# Nanobody design against the SSB domain of Agrobacterium fabrum

The nanobody covers a face of β-strands and adjoining loops on the SSB domain of single-stranded DNA-binding protein from Agrobacterium fabrum. All structures and outcomes here come from computation, not from experiments.

Target: VNKVILIGNVGADPEIRRTQDGRPIANLRIATSETWRDRNSGERKEKTEWHTVVVFNEGLCKVVEQYVKKGAKLYIEGQLQTRKWQDQTGNDRYSTEIVLQGFNSTL

Starting nanobody: QVQLQESGGGLVQAGGSLRLSCAASGSIDSAYLLDWDRQAPGKQRELVATIYYFGYTEYADSVKGRFTISRDNAKNTVYLQMNSLKPEDTAVYYCNAFYMDEDYDFESYWGQGTQVTVSS

Folding the sequences together gives this model.
Amino acid sequence: VNKVILIGNVGADPEIRRTQDGRPIANLRIATSETWRDRNSGERKEKTEWHTVVVFNEGLCKVVEQYVKKGAKLYIEGQLQTRKWQDQTGNDRYSTEIVLQGFNSTL
Amino acid sequence: QVQLQESGGGLVQAGGSLRLSCAASGSIDSAYLLDWDRQAPGKQRELVATIYYFGYTEYADSVKGRFTISRDNAKNTVYLQMNSLKPEDTAVYYCNAFYMDEDYDFESYWGQGTQVTVSS
């Protein structure tokens, strides 16, 4: 099973790229935070993880464009996918992102 | 820089089949999207089929059930299998490779096109 569930906050206004034929691709940066108490010091600790979420569906991209802004709280279900790309020196690099085919969110 | 070269076009009778190939000079494994588009004389270029890096495919309504996009990463080649061809499928067919970097900046590359002609 490949399923990711995130509840978190959008860290910047979404970026929407378009192919030459006009298909939109929305890029979201989602922050999730975890807090705990340090066993040794008793201090409250916090760790934030950033996730890249990519939306391919045109209808969902329209919703993202119209309603999703920096700070919005979203519920996301998607799939982990790792893509290969080449940097400027020709080296293979890998980036893991969360791909949305269905998009369920609450603001 | 990636160079794309289409092949496999030609003249075929209605109801026939063709398989188009698009050979890439670079890795298609690194491509974000791989597309086949077509342009008939006097018409706008239209998207025919897409395959995403994670394997999902999409098709124009006019070709669903008749055309299949696929790829062979080892050969750096993308294919379009065209079955049950109709005269309205007559067009120059182009492949396109769409690449994105870590910052989601993109580059796209197009082939020169291959002519497909379907006679009635």

Numbering is sequential along each chain, rather than by an antibody scheme. Substitutions are always in the binder, and each variant is compared with the current lead, initially the starting nanobody.

## CDR1 and CDR3

Problem: What does Y32K/D35S do in CDR1?

Solution: It is predicted to weaken binding greatly. Y32 lay against target F56 and R83 and hydrogen-bonded to target E97, while D35 paired with target R23. The variant has no reliable placement, and either substitution could be responsible.

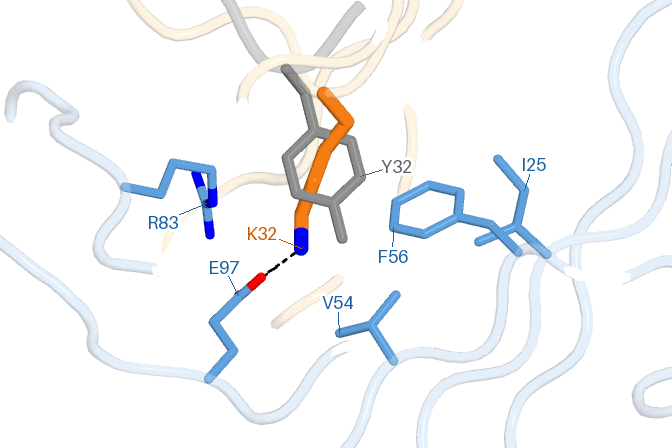
Y32K near target F56, R83 and E97, with the old side chain gray, the new orange and target residues blue. Each close-up shows one of several predicted models, with close polar atoms joined by dashes; only those that persist from model to model count as bonds in the text.

Problem: How does M100A/S108D fare in CDR3?

Solution: It is a predicted gain and becomes the current lead. Alanine keeps the backbone hydrogen bond to target R83, so methionine's bulk seems dispensable. D108 rests against target Q20 and bonds to its backbone. Neither substitution is tested alone.

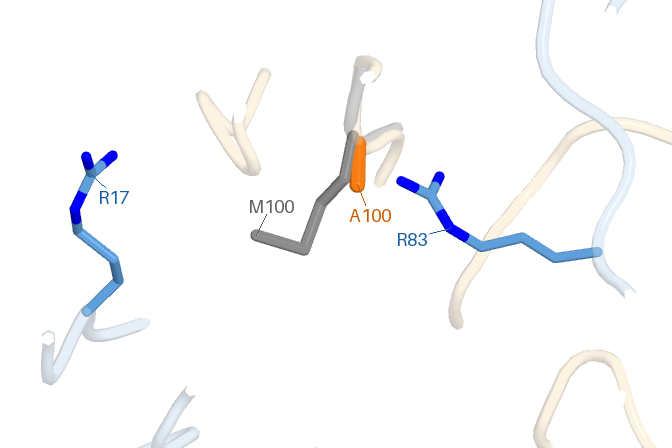
M100A beside target R17 and R83.

Problem: What follows from L33Q/F98V, in CDR1 and CDR3?

Solution: Predicted binding is about unchanged, and the lead stays. Q33 only grazes target R23, which leucine rested on, and valine gives up phenylalanine's contacts with target T19 and I25. Those contacts appear expendable.

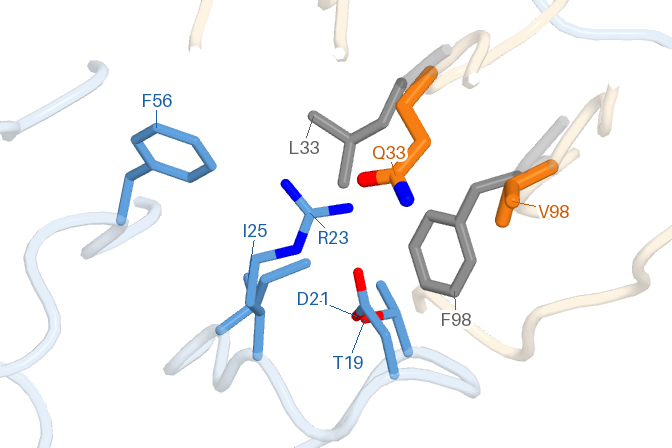
L33Q/F98V near target T19, R23 and I25.

Problem: Does D29V/D35W in CDR1 matter?

Solution: It is predicted to be harmless, without displacing the lead. Salt bridges to target K84 and R23 disappear, but V29 still touches K84, and W35 covers target T19, D21 and R23. Added packing and relief of repulsion from D21 may compensate.

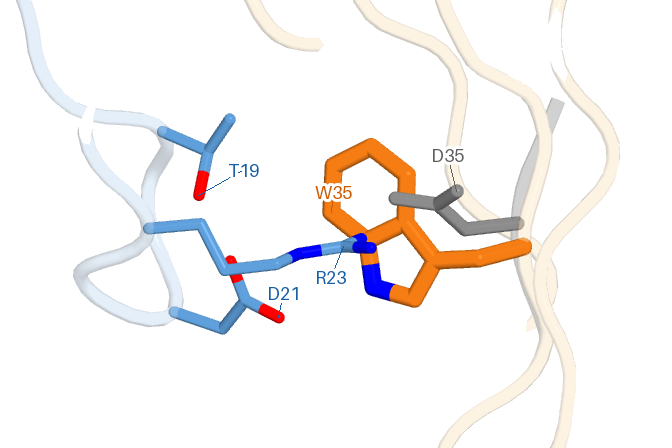
D35W beside target T19, D21 and R23.

## CDR2 and neighboring loops

Problem: What happens with Y53R/F98Y, in CDR2 and CDR3?

Solution: A large loss is predicted, with no dependable docking. Y53 lay along target Q81, T82 and R83 and bonded to target E97; F98 touched target T19 and I25. Arginine may be unwelcome beside the positive R83.

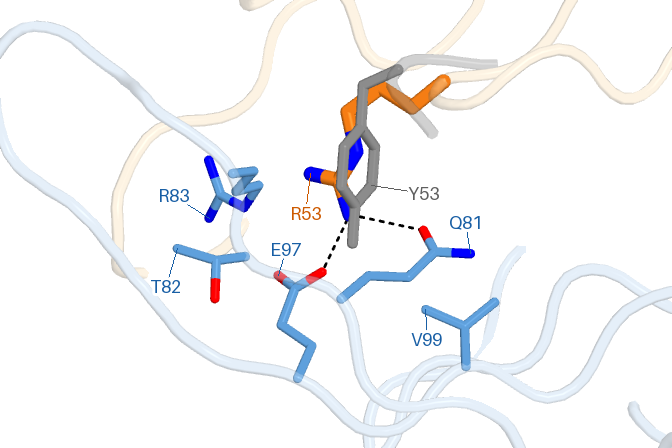
Y53R near target Q81, R83 and E97.

Problem: How does D29W/F54R, in CDR1 and CDR2, compare?

Solution: It is expected to hurt. W29 trades the salt bridge to target K84 for broader packing. R54 hydrogen-bonds to target Q79 and Q101 but leaves target F56, suggesting that polar bonds replace this aromatic contact poorly.

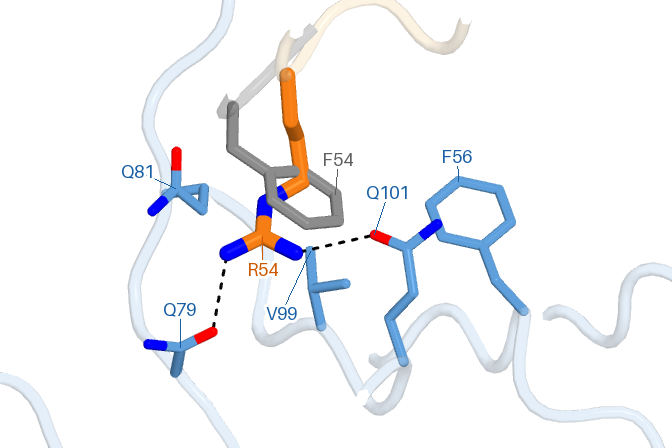
F54R among target F56, Q79, Q81 and Q101.

Problem: What does Y52N/Y104F do in CDR2 and CDR3?

Solution: It is predicted to weaken binding. N52 loses target F56. Lacking a hydroxyl, F104 cannot bond to target E97 and shifts from target T52, V54 and R83 toward E15 and I25. Both changes could contribute.

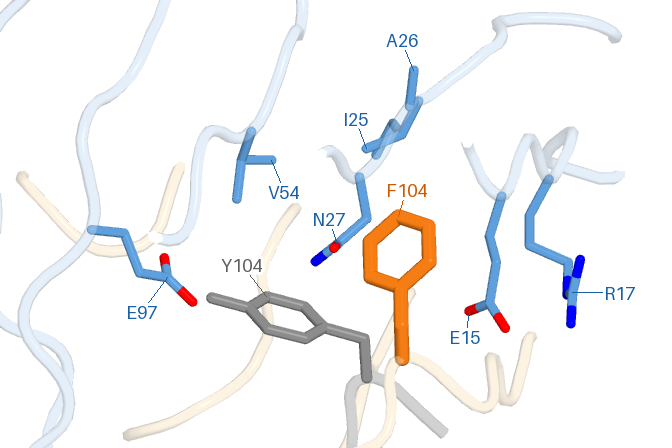
Y104F near target E15, I25, V54 and E97.

Problem: What about Y99D/A100L in CDR3?

Solution: The pair is predicted to be very harmful, leaving no credible pose. Y99 had no lasting target contact, and A100 bonded to target R83 through its backbone. The contacts don't explain this; the loop's shape may be disturbed.

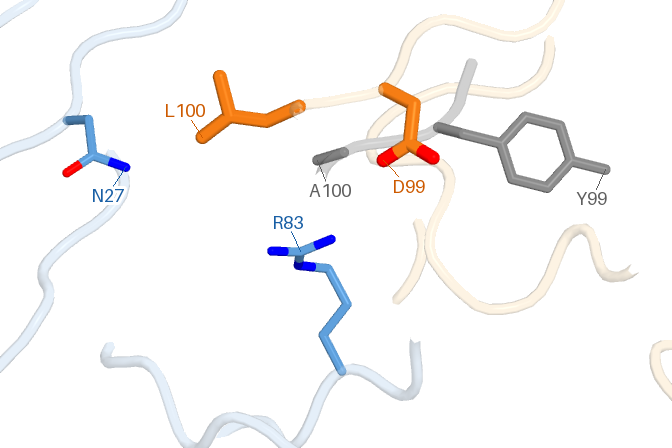
Y99D/A100L near target N27 and R83.

Problem: How does Y53N/Y104E fare in CDR2 and CDR3?

Solution: Predicted binding falls sharply, and the placement is uncertain. Both tyrosines lay on the target's strands and bonded to its E97. Asparagine probably covers too little surface, and glutamate may repel E97.

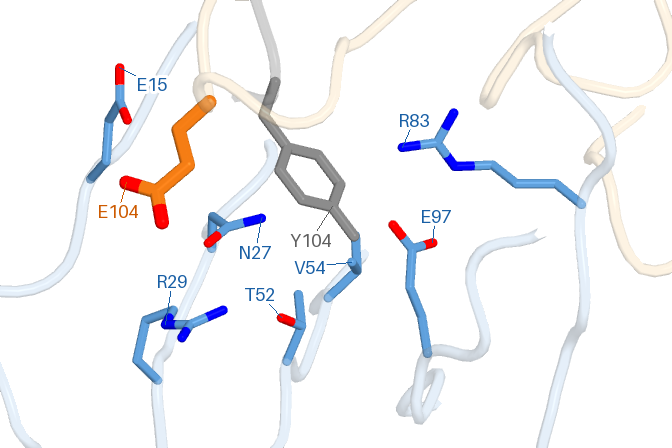
Y104E near target N27, V54, R83 and E97.

Problem: What follows from Y52I/F98Y, in CDR2 and CDR3?

Solution: It is expected to help and becomes the current lead. Nonpolar I52 keeps contact with target F56. Y98 stays on target T19 and adds a bond to the backbone of target Q20. F98Y fitting here points toward Y53R as the cause of the earlier loss.

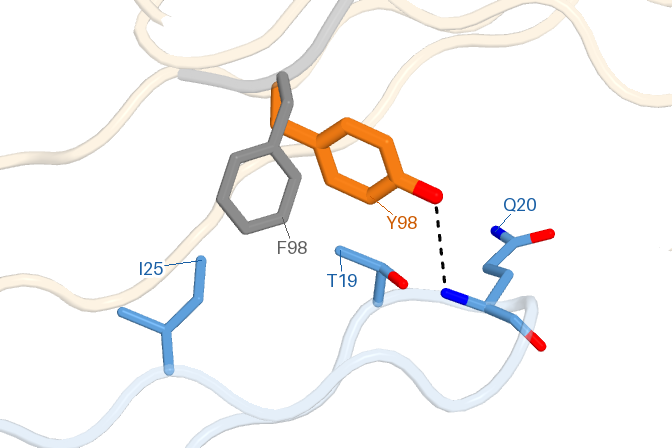
F98Y beside target T19, Q20 and I25.

## CDR3 and the loops around it

Problem: What does Y98R/D108S do in CDR3?

Solution: This is a predicted loss. R98 still touches target T19, but both positions lose their hydrogen bonds to target Q20, probably loosening the hold on that loop.

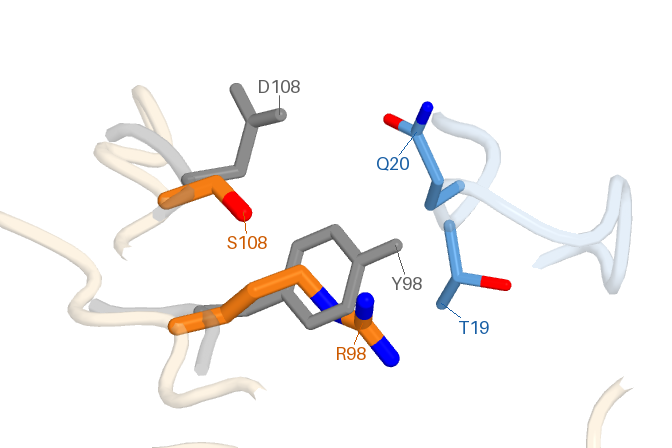
Y98R/D108S beside target T19 and Q20.

Problem: How does D29H/Y104D, in CDR1 and CDR3, compare?

Solution: It is expected to hurt badly. H29 touches target K84 without the salt bridge. D104 abandons tyrosine's broad footprint and its bond to target E97, and sits near the like-charged target E15, probably the greater cost.

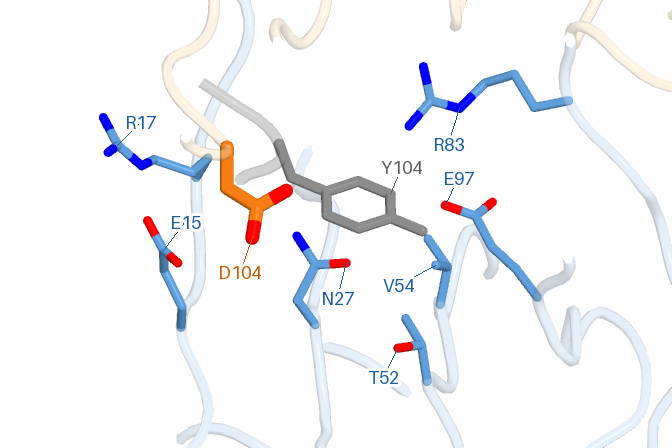
Y104D near target E15, V54 and E97.

Problem: What happens with L33G/D108S, in CDR1 and CDR3?

Solution: Weaker binding is predicted. Glycine loses leucine's contact with target I25 and may make CDR1 more flexible; binder Y32 also loses its bond to target E97. S108 touches target Q20 without bonding.

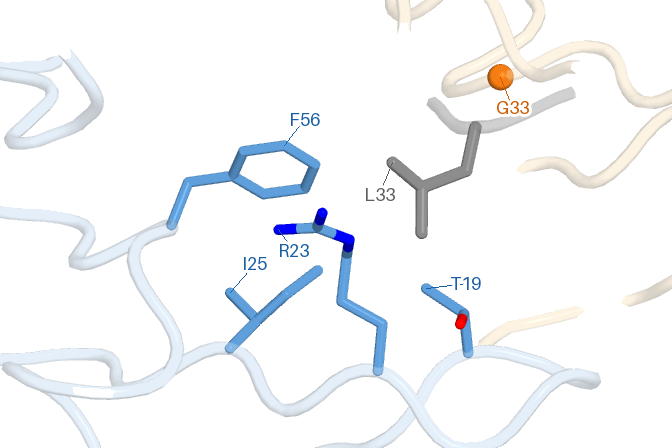
L33G near target R23, I25 and F56.

Problem: What about A100F/D105S in CDR3?

Solution: It is predicted to be harmful. F100 keeps the backbone bond to target R83 and reaches target R17, but S105 gives up the salt bridge to R17. Lost charge pairing or added bulk could be responsible.

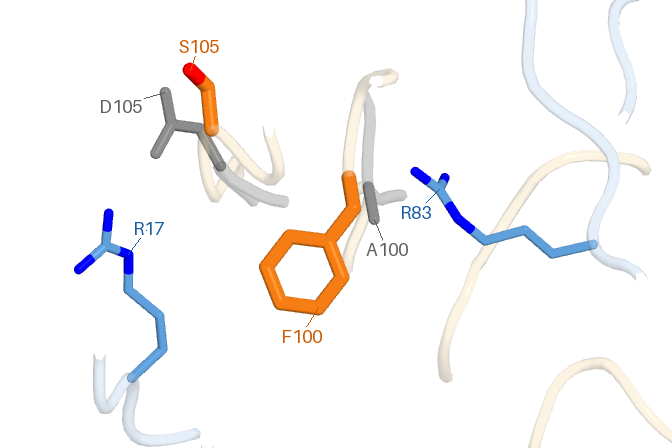
A100F/D105S beside target R17 and R83.

Problem: How does A100Q/Y104D fare in CDR3?

Solution: The predicted loss is large. Backbone bonds to target R83 and R17 survive, but D104 again forfeits the ring's packing and approaches target E15. Similar outcomes with different partner substitutions implicate Y104D.

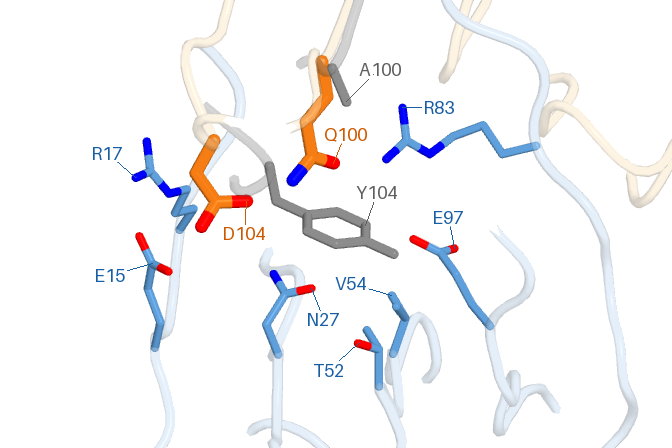
A100Q/Y104D near target E15, R17, R83 and E97.

## Aromatic positions across the CDRs

Problem: What does F54L/D108S do in CDR2 and CDR3?

Solution: It is predicted to weaken binding severely. Leucine keeps target F56 and Q81 but no longer reaches target V99 or Q101, while S108 still bonds to target Q20. Phenylalanine's reach probably matters, though every variant carrying D108S has fallen behind.

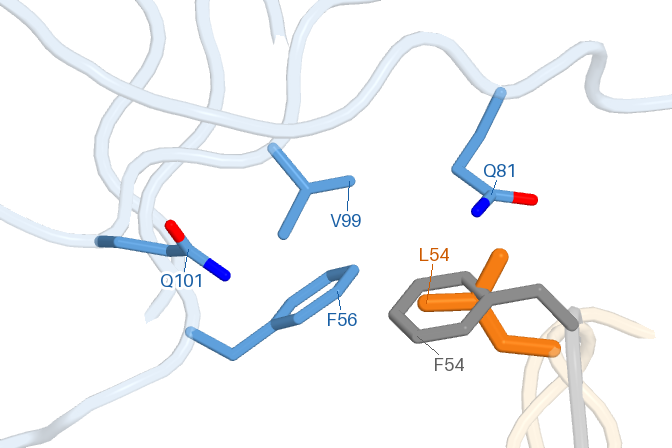
F54L among target F56, Q81, V99 and Q101.

Problem: Does Y32W/E102D, in CDR1 and CDR3, matter?

Solution: Little change is predicted, and the lead stays. W32 keeps target F56 and touches target I25, perhaps offsetting lost contacts with target R83 and E97. The shorter D102 still meets target W85.

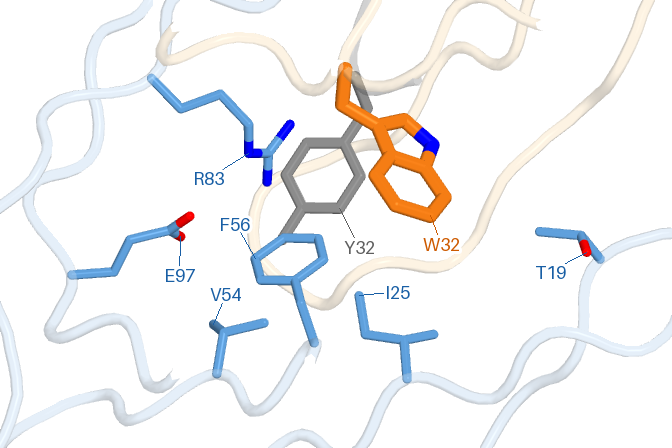
Y32W near target I25, F56, R83 and E97.

Problem: What follows from Y98N/F106S in CDR3?

Solution: It is predicted to strengthen binding and becomes the current lead. N98 loses the bond to target Q20 and only brushes target T19; S106 leaves target R17 and I25. Meanwhile, binder D108 and framework W110 regain closer ties to Q20. Smaller side chains may let CDR3 settle differently.

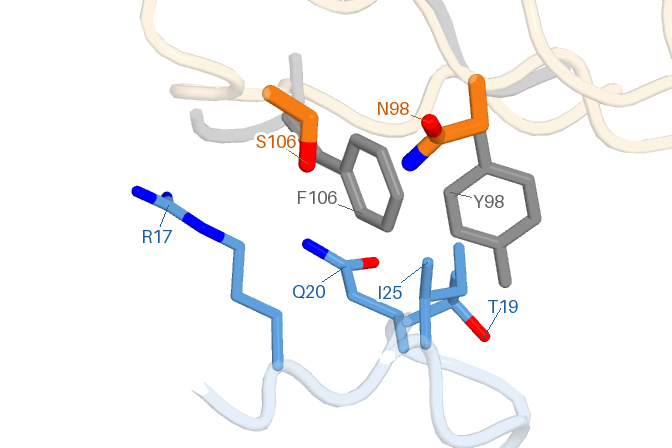
Y98N/F106S near target R17, T19, Q20 and I25.

## The whole interface

The best design carries Y52I/F98N/M100A/F106S/S108D relative to the start. It has a confidently modelled interface and a large predicted gain in binding.

Final nanobody: QVQLQESGGGLVQAGGSLRLSCAASGSIDSAYLLDWDRQAPGKQRELVATIIYFGYTEYADSVKGRFTISRDNAKNTVYLQMNSLKPEDTAVYYCNANYADEDYDSEDYWGQGTQVTVSS

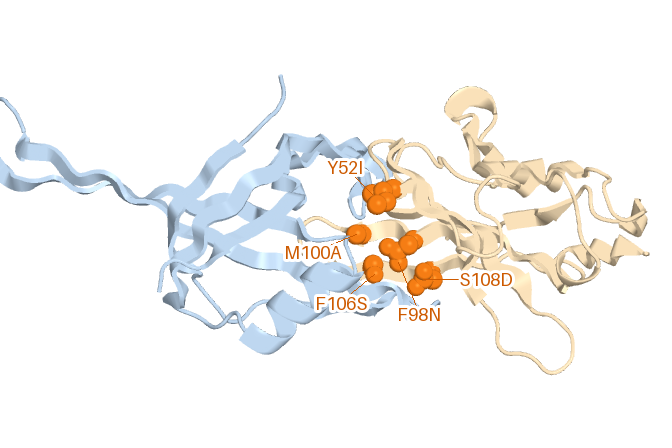
The final complex, with the target pale blue, the binder pale orange and side chains differing from the start as orange spheres.

Because substitutions came in pairs, preferences at single positions are inferences. The predictions favor a core of binder aromatics: Y104 across target N27, T52, V54 and R83, and Y53 against target Q81 and R83, both hydrogen-bonding to target E97. Around target F56, they favor phenylalanine at binder position 54, a nonpolar side chain such as isoleucine at 52, and tyrosine or tryptophan at 32.

In CDR3, they favor alanine at 100 with its backbone bonded to target R83, aspartate at 108 alongside W110 at target Q20, and keeping Y99 and D105. Binder positions 98 and 106 need no ring, and the salt bridges from 29 and 35 appear replaceable. The clearest changes to avoid are acidic residues at 104 and replacements for the rings at 53 and 54.